Client: The target is a Cyanovirin-N domain-containing protein from Trametes cubensis: MALVISLRVTASPGNAATCYHASKCSYCETVLSMGSASQWFCGNGYWQRSASFPWGYGHITLDGSFNAELDCVTAFTAIIEQCYGNQDGGINTYSDNGHNARLDVNFCNCE

The starting nanobody, numbered sequentially, is: DVQLQASGGGSVQAGGSLRLSCVASQNIDSFVFMGWYRQVPGSQRERVALILGNYLIYAGSVEGRFTISRDNAKNSIYLQMNNLKPEDSAVYYCRAFADRSYWGQGTQVTVSS

The two are predicted to dock like this:
């Protein structure tokens, strides 16, 4: 049930992300812009419930919630760290203390 | 190309303290984050502490004992390590992340019982 995600996450400070390609992407945000997105999204409390926002060319979608703001930052940063440059976005799943979250961060304008 | 120079490792007895320094060859505001990682032989590097903007992120095993900080004027980050334990013995690496990861050379920390 939570074995795959929880064990991988608790073995490292950062979460393991699943990176993806989209077939029709055009312009992409810079990595610094995506770093700012993590601080904006998590710092404005959007980690507390499902949310969906554009961010420049990209898009941020959260299904569920995190237990704390710092968990949001950690999950978002892991997507940037693991997926930016090679892929168009990433998904990080999270489960802690009754909170479940699926954070999807697309760096690019994709169809 | 980014250069990172880590220093401040050494030998100390359990309960002691050390302060690591990492100097970057460019303005550290150009990185998404910087941080400290450690590795013992035969294991993967593990994240110890990370600084991203105003956020400080610590491994559970070091929280309350280690403090990461930065000095933008000196293009540096630091790791203050207090109440050191033998399990903190490792090679410590500085990392900066932007378009890719940049790593410093390691600095050895050895904590004796």
């Amino acid at each position: 049930m939570a074995l795959v995600i929880s064990l991988r996450v608790t073995a490292s400070p950062g979460n393991a992300a699943t990176c993806y390609h989209a077939s029709k992407c055009s312009y992409c945000e810079t990595v610094l812009s995506m770093g700012s997105a993590s601080q904006w999204f998590c710092g404005n409390g959007y980690w507390q419930r499902s949310a969906s926002f554009p961010w420049g060319y990209g898009h941020i979608t959260l299904d569920g919630s995190f237990n704390a703001e710092l968990d949001c930052v950690t999950a978002f940063t892991a997507i940037i760290e693991q997926c930016y440059g090679n892929q168009d976005g990433g998904i990080n799943t999270y489960s802690d203390n009754g909170h479940n979250a699926r954070l999807d961060v697309n760096f690019c304008n994709c169809e | 190309d980014v250069q990172l120079q880590a220093s401040g490792g050494g030998s100390v007895q359990a309960g002691g303290s050390l302060r690591l320094s990492c100097v970057a060859s460019q303005n550290i505001d150009s990185f998404v984050f910087m941080g400290w990682y450690r590795q013992v032989p035969g294991s993967q590097r593990e994240r110890v502490a990370l600084i991203l903007g105003n956020y400080l992120i610590y491994a559970g095993s070091v929280e309350g004992r280690f403090t990461i900080s930065r000095d933008n004027a000196k293009n540096s980050i630091y790791l203050q390590m207090n109440n050191l334990k033998p399990e903190d013995s490792a090679v410590y690496y500085c990392r900066a992340f932007a378009d890719r990861s940049y790593w410093g050379q390691g600095t050895q920390v050895t904590v004796s019982s």

Consultant: Every structure and binding outcome here is predicted; nothing is measured.

Client: Is Gly53Leu in CDR2 predicted to let the binder engage the target more strongly?

Consultant: No, far less strongly, by prediction. Gly53 only grazes the target's Gln39, and with leucine no reliable complex emerges. The loop may need glycine's small size or backbone flexibility. The starting design remains our template.

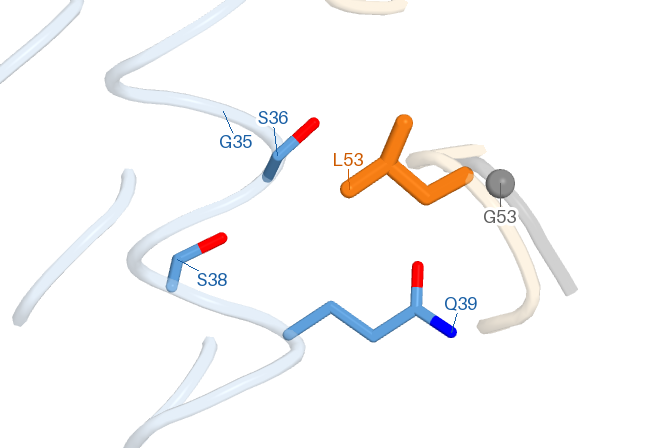
Gly53Leu near target Gly35, Ser36, Ser38 and Gln39, with the old side chain gray, the new orange and target residues blue. Each close-up shows one of several predicted models, with close polar atoms joined by dashes; the discussion ignores those that don't recur across predictions.

Client: Is Asn54Lys, next door, an improvement?

Consultant: Yes, a predicted improvement, and it becomes the template. Asparagine brushes the target's Gln39; lysine also reaches its Glu69, and the binder repositions. These contacts are light, but a positive charge near that acid plausibly helps.

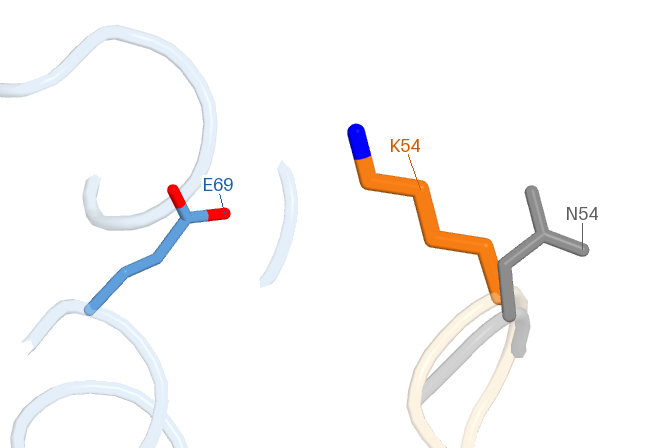
Asn54Lys beside target Glu69.

Client: Is Leu52His with Tyr55Ile predicted to bind less well than the template?

Consultant: Yes, much weaker binding is predicted, with no dependable docking. Leu52 rests against target Gln39 and Thr77. Tyr55 covers target Gln39, Glu69, Leu70 and Val73, hydrogen-bonding to Glu69 and the Gly43 backbone. Histidine is more polar than leucine, and isoleucine lacks the ring and hydroxyl, so either could be responsible.

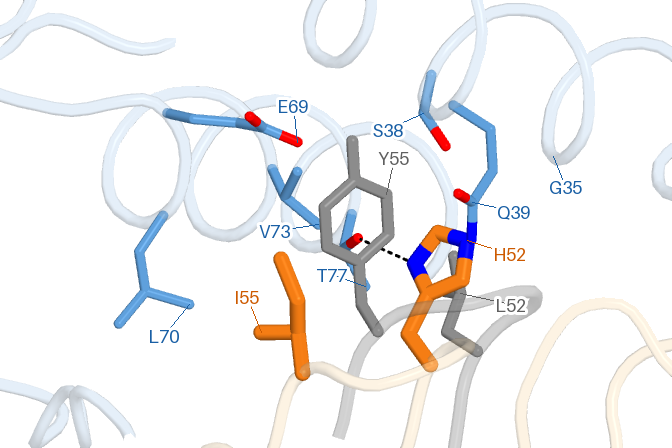
Leu52His and Tyr55Ile among target Gln39, Glu69, Leu70, Val73 and Thr77.

Client: Would Lys54Arg with Phe97His compromise the binder's modelled hold?

Consultant: Yes, severely: the prediction no longer places the binder with confidence. Arginine keeps the charge at a lightly engaged position, whereas histidine replaces a hydrophobic CDR3 ring lying against target Ile80 and Glu81. I suspect Phe97His, though the pairing leaves that open.

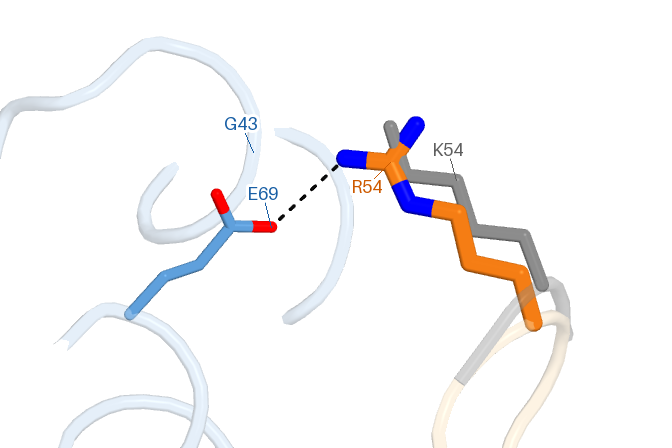
Lys54Arg near target Gly43 and Glu69.

Client: In which direction do Val32Ala in CDR1 and Leu56Gln in CDR2 push predicted binding?

Consultant: Upward, as modelled, so both enter the template. Alanine keeps valine's contacts with target Val31 and Leu32, and glutamine, like leucine, just skims target Leu70. Elsewhere, framework Tyr37 gains packing and a hydrogen bond with target Glu81, and Arg47 bonds to target Asn15, while Tyr55 loses its bond to the target's Gly43 backbone. The benefit may be indirect, and neither mutation can take sole credit.

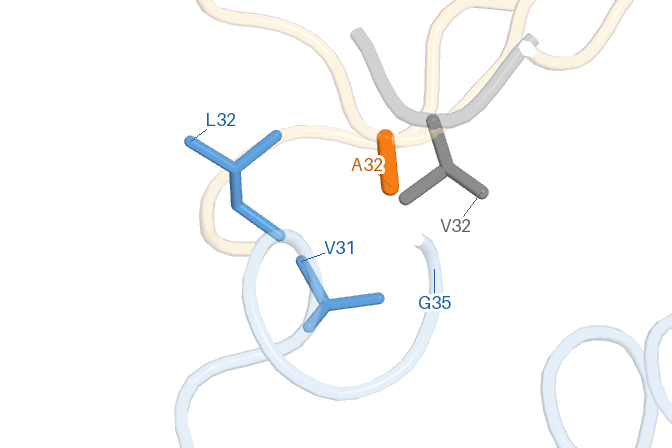
Val32Ala beside target Val31, Leu32 and Gly35.

Client: Will Ala32Val with Ala98Gly in CDR3 strengthen the computed engagement?

Consultant: No, predicted binding is about as strong, so the template stays. Valine meets target Val31 and Leu32 as alanine does, and position 98 remains at the fringe of target Val31. Against the target's Glu81, Arg95 gains packing as Tyr37 loses it, and Ile57 slips off target Val73 and Thr77.

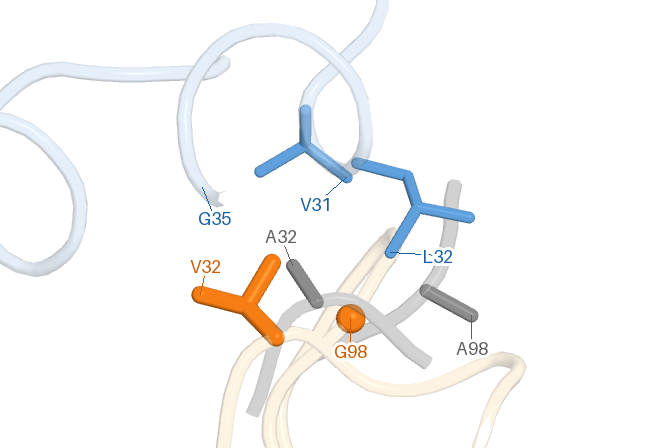
Ala32Val and Ala98Gly near target Val31, Leu32 and Gly35.

Client: Is Ala32Ser alone an improvement?

Consultant: No, it is predicted to be on par, and alanine stays. Serine hydrogen-bonds to the backbone of target Val31 but gives up contact with target Leu32. The polar gain may simply offset the hydrophobic loss.

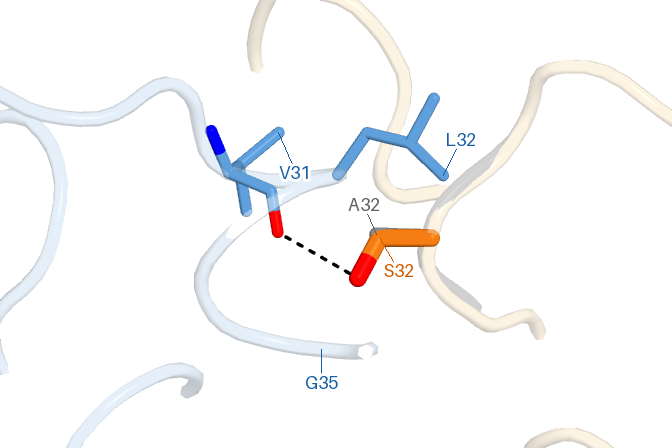
Ala32Ser beside target Val31, Leu32 and Gly35.

Client: Is weaker binding predicted for Ile57Tyr in CDR2 with Arg95Tyr in CDR3?

Consultant: Yes, far weaker binding is expected. Ile57 sits against target Val73, Thr74 and Thr77; in a shifted complex, tyrosine lies on target Glu69, Leu70 and Val73 instead, hydrogen-bonding to Glu69. At position 95, a salt bridge to target Glu81 becomes a neutral hydrogen bond. Added bulk, lost charge pairing or both could outweigh the new contacts.

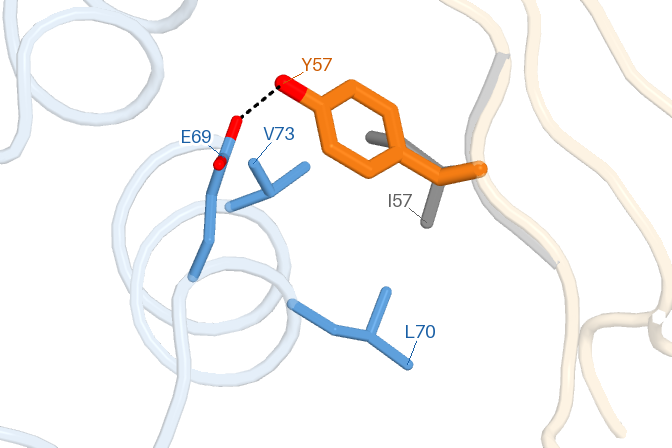
Ile57Tyr near target Glu69, Leu70 and Val73, with the old binder overlaid on the new pose.

Client: Would Tyr55Leu with Arg95Tyr be expected to loosen the hold?

Consultant: Yes, greatly, in the prediction. Leucine retains only target Gln39, losing tyrosine's contacts with Glu69, Leu70 and Val73 and its hydrogen bond. Tyr95 again forfeits the salt bridge, the binder moves, and Tyr37 leaves target Glu81. With both ends of the interface altered, blame cannot be apportioned.

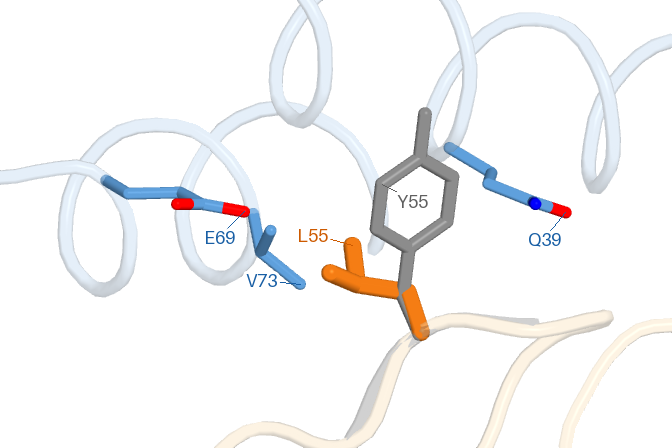
Tyr55Leu near target Gln39, Glu69 and Val73, with the old binder overlaid on the new pose.

Client: Which way do Ser30Asp in CDR1 and Ile57Phe push modelled binding?

Consultant: Sharply downward, as computed. Aspartate loses serine's faint contact with target Leu32. Phenylalanine keeps target Val73 but trades Thr74 and Thr77 for Leu70, and the binder shifts. That echoes Ile57Tyr, suggesting rings fit poorly here, although the added negative charge may also matter.

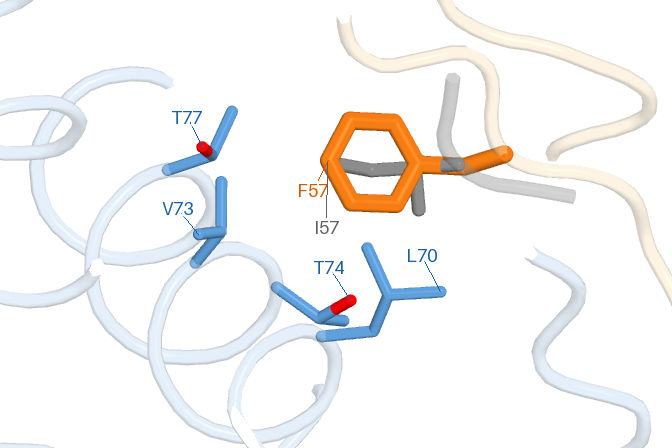
Ile57Phe among target Leu70, Val73, Thr74 and Thr77.

Client: Is Phe31Leu in CDR1 expected to make the binder engage more strongly?

Consultant: No, about as strongly, by prediction, so it is not kept. Either side chain only brushes target Leu32, and contacts elsewhere reshuffle. The ring seems to contribute little at this edge.

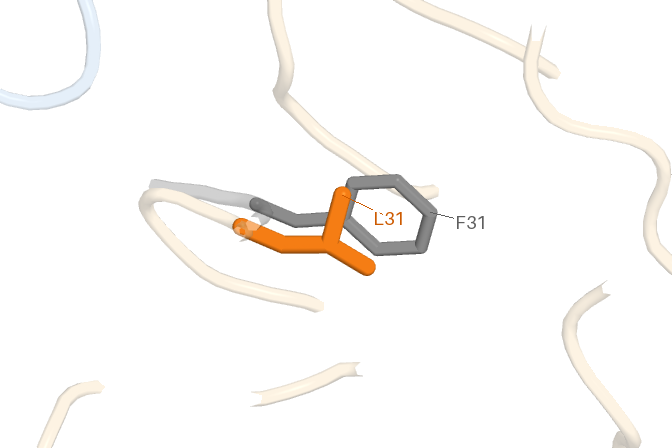
Phe31Leu, with no target residue near enough to draw.

Client: Does Ala32Val with Leu52Asn improve on the template?

Consultant: No, it is a predicted step backward. Valine preserves alanine's contacts, while asparagine swaps leucine's packing for hydrogen bonds to target Ser38, Gln39 and Thr77. Valine was tolerated alongside Ala98Gly, so asparagine is the likelier cause. Burying a polar group costs its bonds to water, which the new ones may not repay.

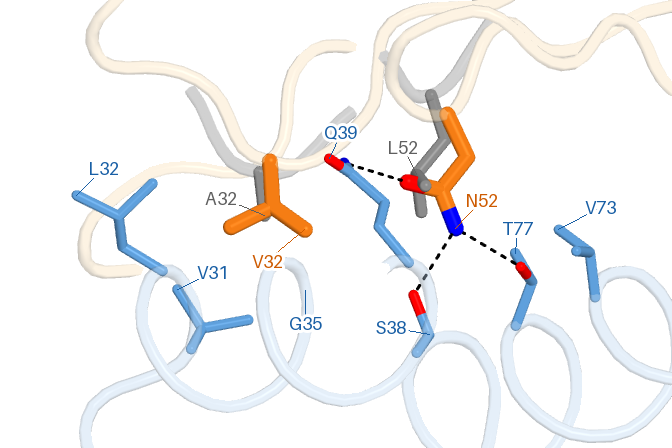
Ala32Val and Leu52Asn near target Val31, Leu32, Ser38, Gln39 and Thr77.

Client: Would Ala32Leu with Tyr58Gly, at the end of CDR2, be expected to bind less well?

Consultant: Yes, weaker binding is predicted. Leucine leaves target Val31 and Leu32 for Gly35 and Ile80. Tyr58 has no lasting target contact, and glycine merely grazes target Val9. The binder shifts, and both Tyr37 and Arg47 lose their links to target Glu81. Leucine may be too large, or glycine may loosen the binder's backbone.

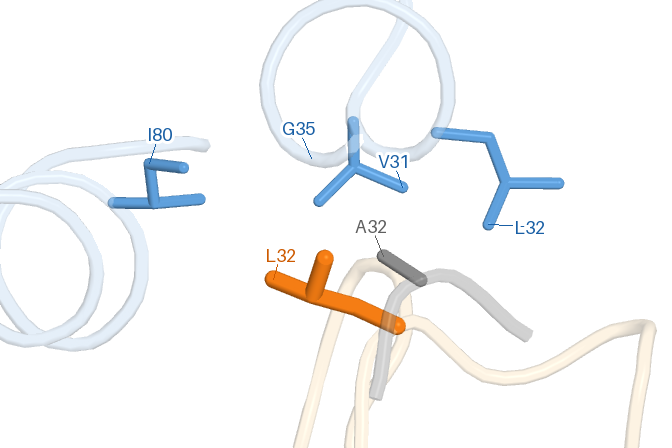
Ala32Leu among target Val31, Leu32, Gly35 and Ile80.

Client: Are Leu52Gly and Tyr55Gly together likely to compromise the modelled hold?

Consultant: Yes, drastically; no convincing complex is predicted. Glycines remove the side chains covering target Gln39, Glu69, Leu70, Val73 and Thr77, along with the hydrogen bond to Glu69. That presumably strips CDR2 of its main grip on the helices.

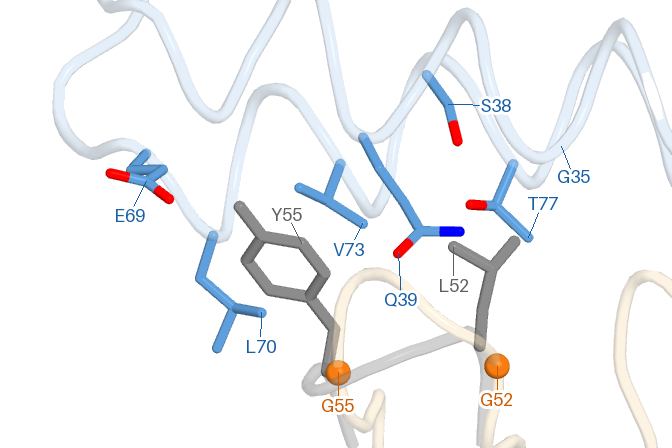
Leu52Gly and Tyr55Gly near target Gln39, Glu69, Leu70, Val73 and Thr77, with the variant overlaid on the earlier pose.

Client: In which direction do Asp29Ser and Ser30Arg in CDR1 move computed binding?

Consultant: Upward, in the prediction, and both join the template. Position 29 makes no stable contact either way, and arginine, like serine, only skims target Leu32. Phe33 picks up target Ile80, while Phe97 loses it and target Tyr84. These contacts do not explain the gain; a more positive loop might suit this acidic target.

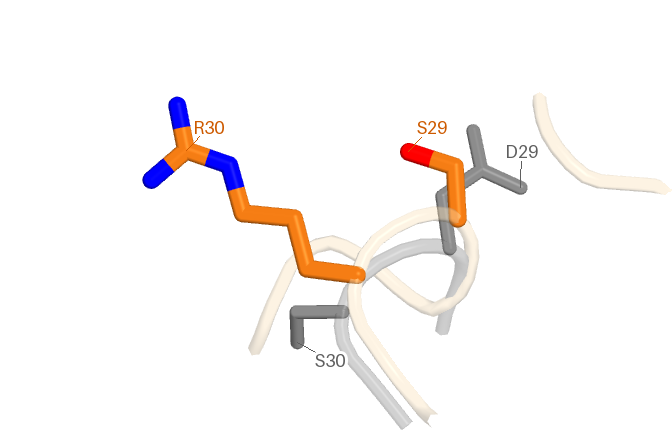
Asp29Ser and Ser30Arg, with no target residue near enough to draw.

Client: Is Leu52Arg with Lys54Asn expected to give stronger engagement?

Consultant: No, predicted engagement is far weaker, with no trustworthy binding arrangement. Arginine puts a long, charged side chain where leucine nestles against target Gln39 and Thr77. Asparagine undoes an earlier gain, but the starting design docks with it, so arginine is the main suspect.

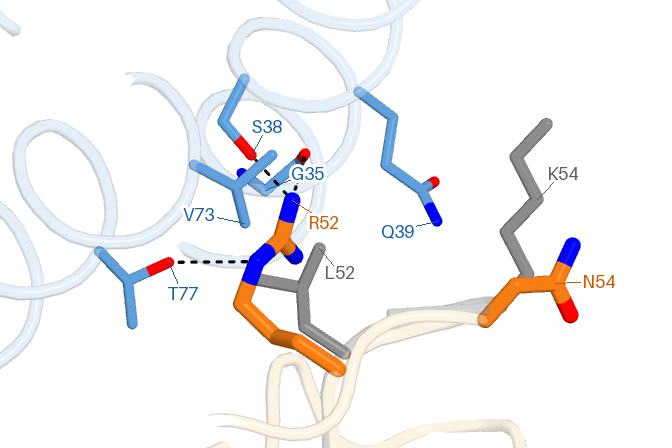
Leu52Arg and Lys54Asn near target Gly35, Ser38, Gln39, Val73 and Thr77.

Client: Is Ser29Asp with Ala32Val an improvement?

Consultant: No, it is modelled as a step backward. Aspartate now grazes target Leu32, and valine adds that residue to alanine's contact with target Val31. The binder shifts, with Tyr37 leaving target Glu81 as Arg95 forms a salt bridge to it. Restoring negative charge may hurt, though valine could share the blame.

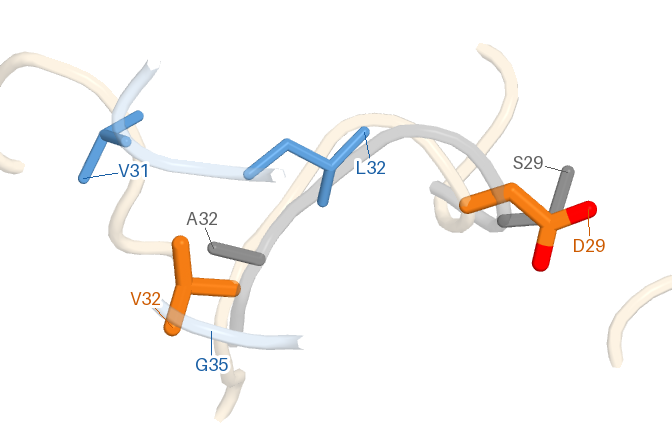
Ser29Asp and Ala32Val near target Val31, Leu32 and Gly35.

Client: Is the Phe97Asn design predicted to bind less well?

Consultant: Yes, much weaker binding is expected. Phenylalanine lies against target Val31 and Glu81, whereas asparagine hardly reaches Val31. Phe33 also loses target Thr77 and Ile80, and Tyr55 loses target Leu70. Arg95's new bonds to target Glu81 do not compensate. This lone mutation suggests the ring supports packing well beyond its own contacts.

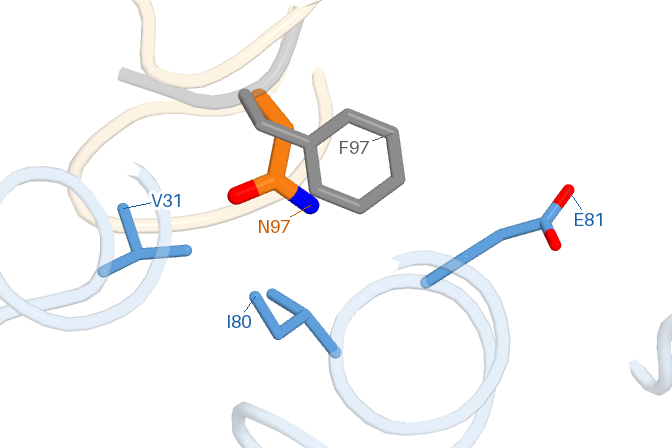
Phe97Asn near target Val31, Ile80 and Glu81.

Client: Which design is best overall?

Consultant: The template carrying Asp29Ser, Ser30Arg, Val32Ala, Asn54Lys and Leu56Gln. It is predicted to bind far better than the start, with a confidently modelled interface.

Its sequence is: DVQLQASGGGSVQAGGSLRLSCVASQNISRFAFMGWYRQVPGSQRERVALILGKYQIYAGSVEGRFTISRDNAKNSIYLQMNNLKPEDSAVYYCRAFADRSYWGQGTQVTVSS

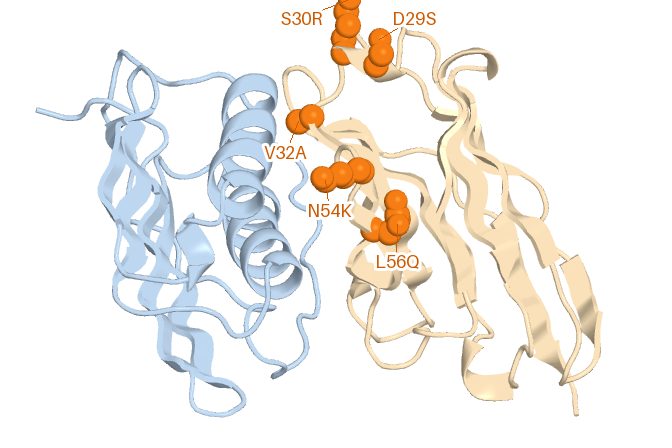
The final complex, with the target pale blue, the binder pale orange and side chains differing from the start as orange spheres.

Client: What does this target want from a binder?

Consultant: The predictions favor hydrophobic cover on its helices: the binder's Leu52 against Gln39 and Thr77, Tyr55 across Gln39, Leu70 and Val73 with a hydrogen bond to Glu69, and branched Ile57 on Val73, Thr74 and Thr77. The binder's Phe33 and Phe97 supply rings around target Glu81, which also takes a hydrogen bond from Tyr37 and a salt bridge from Arg47. Framework Gln44, Arg45 and Trp103 meet the target's loop from Ile5 to Arg8, although no mutation tests them.

The gains come at the binder's periphery, favoring lysine at 54, a small residue at 32 and a more positive CDR1. The predictions argue against leucine at 53 and asparagine at 97. From paired mutations, they more tentatively discourage polar residues at 52, losing Tyr55 or Arg95, rings at 57 and acids at 29 or 30. New hydrogen bonds appear to be a poor trade for good packing here.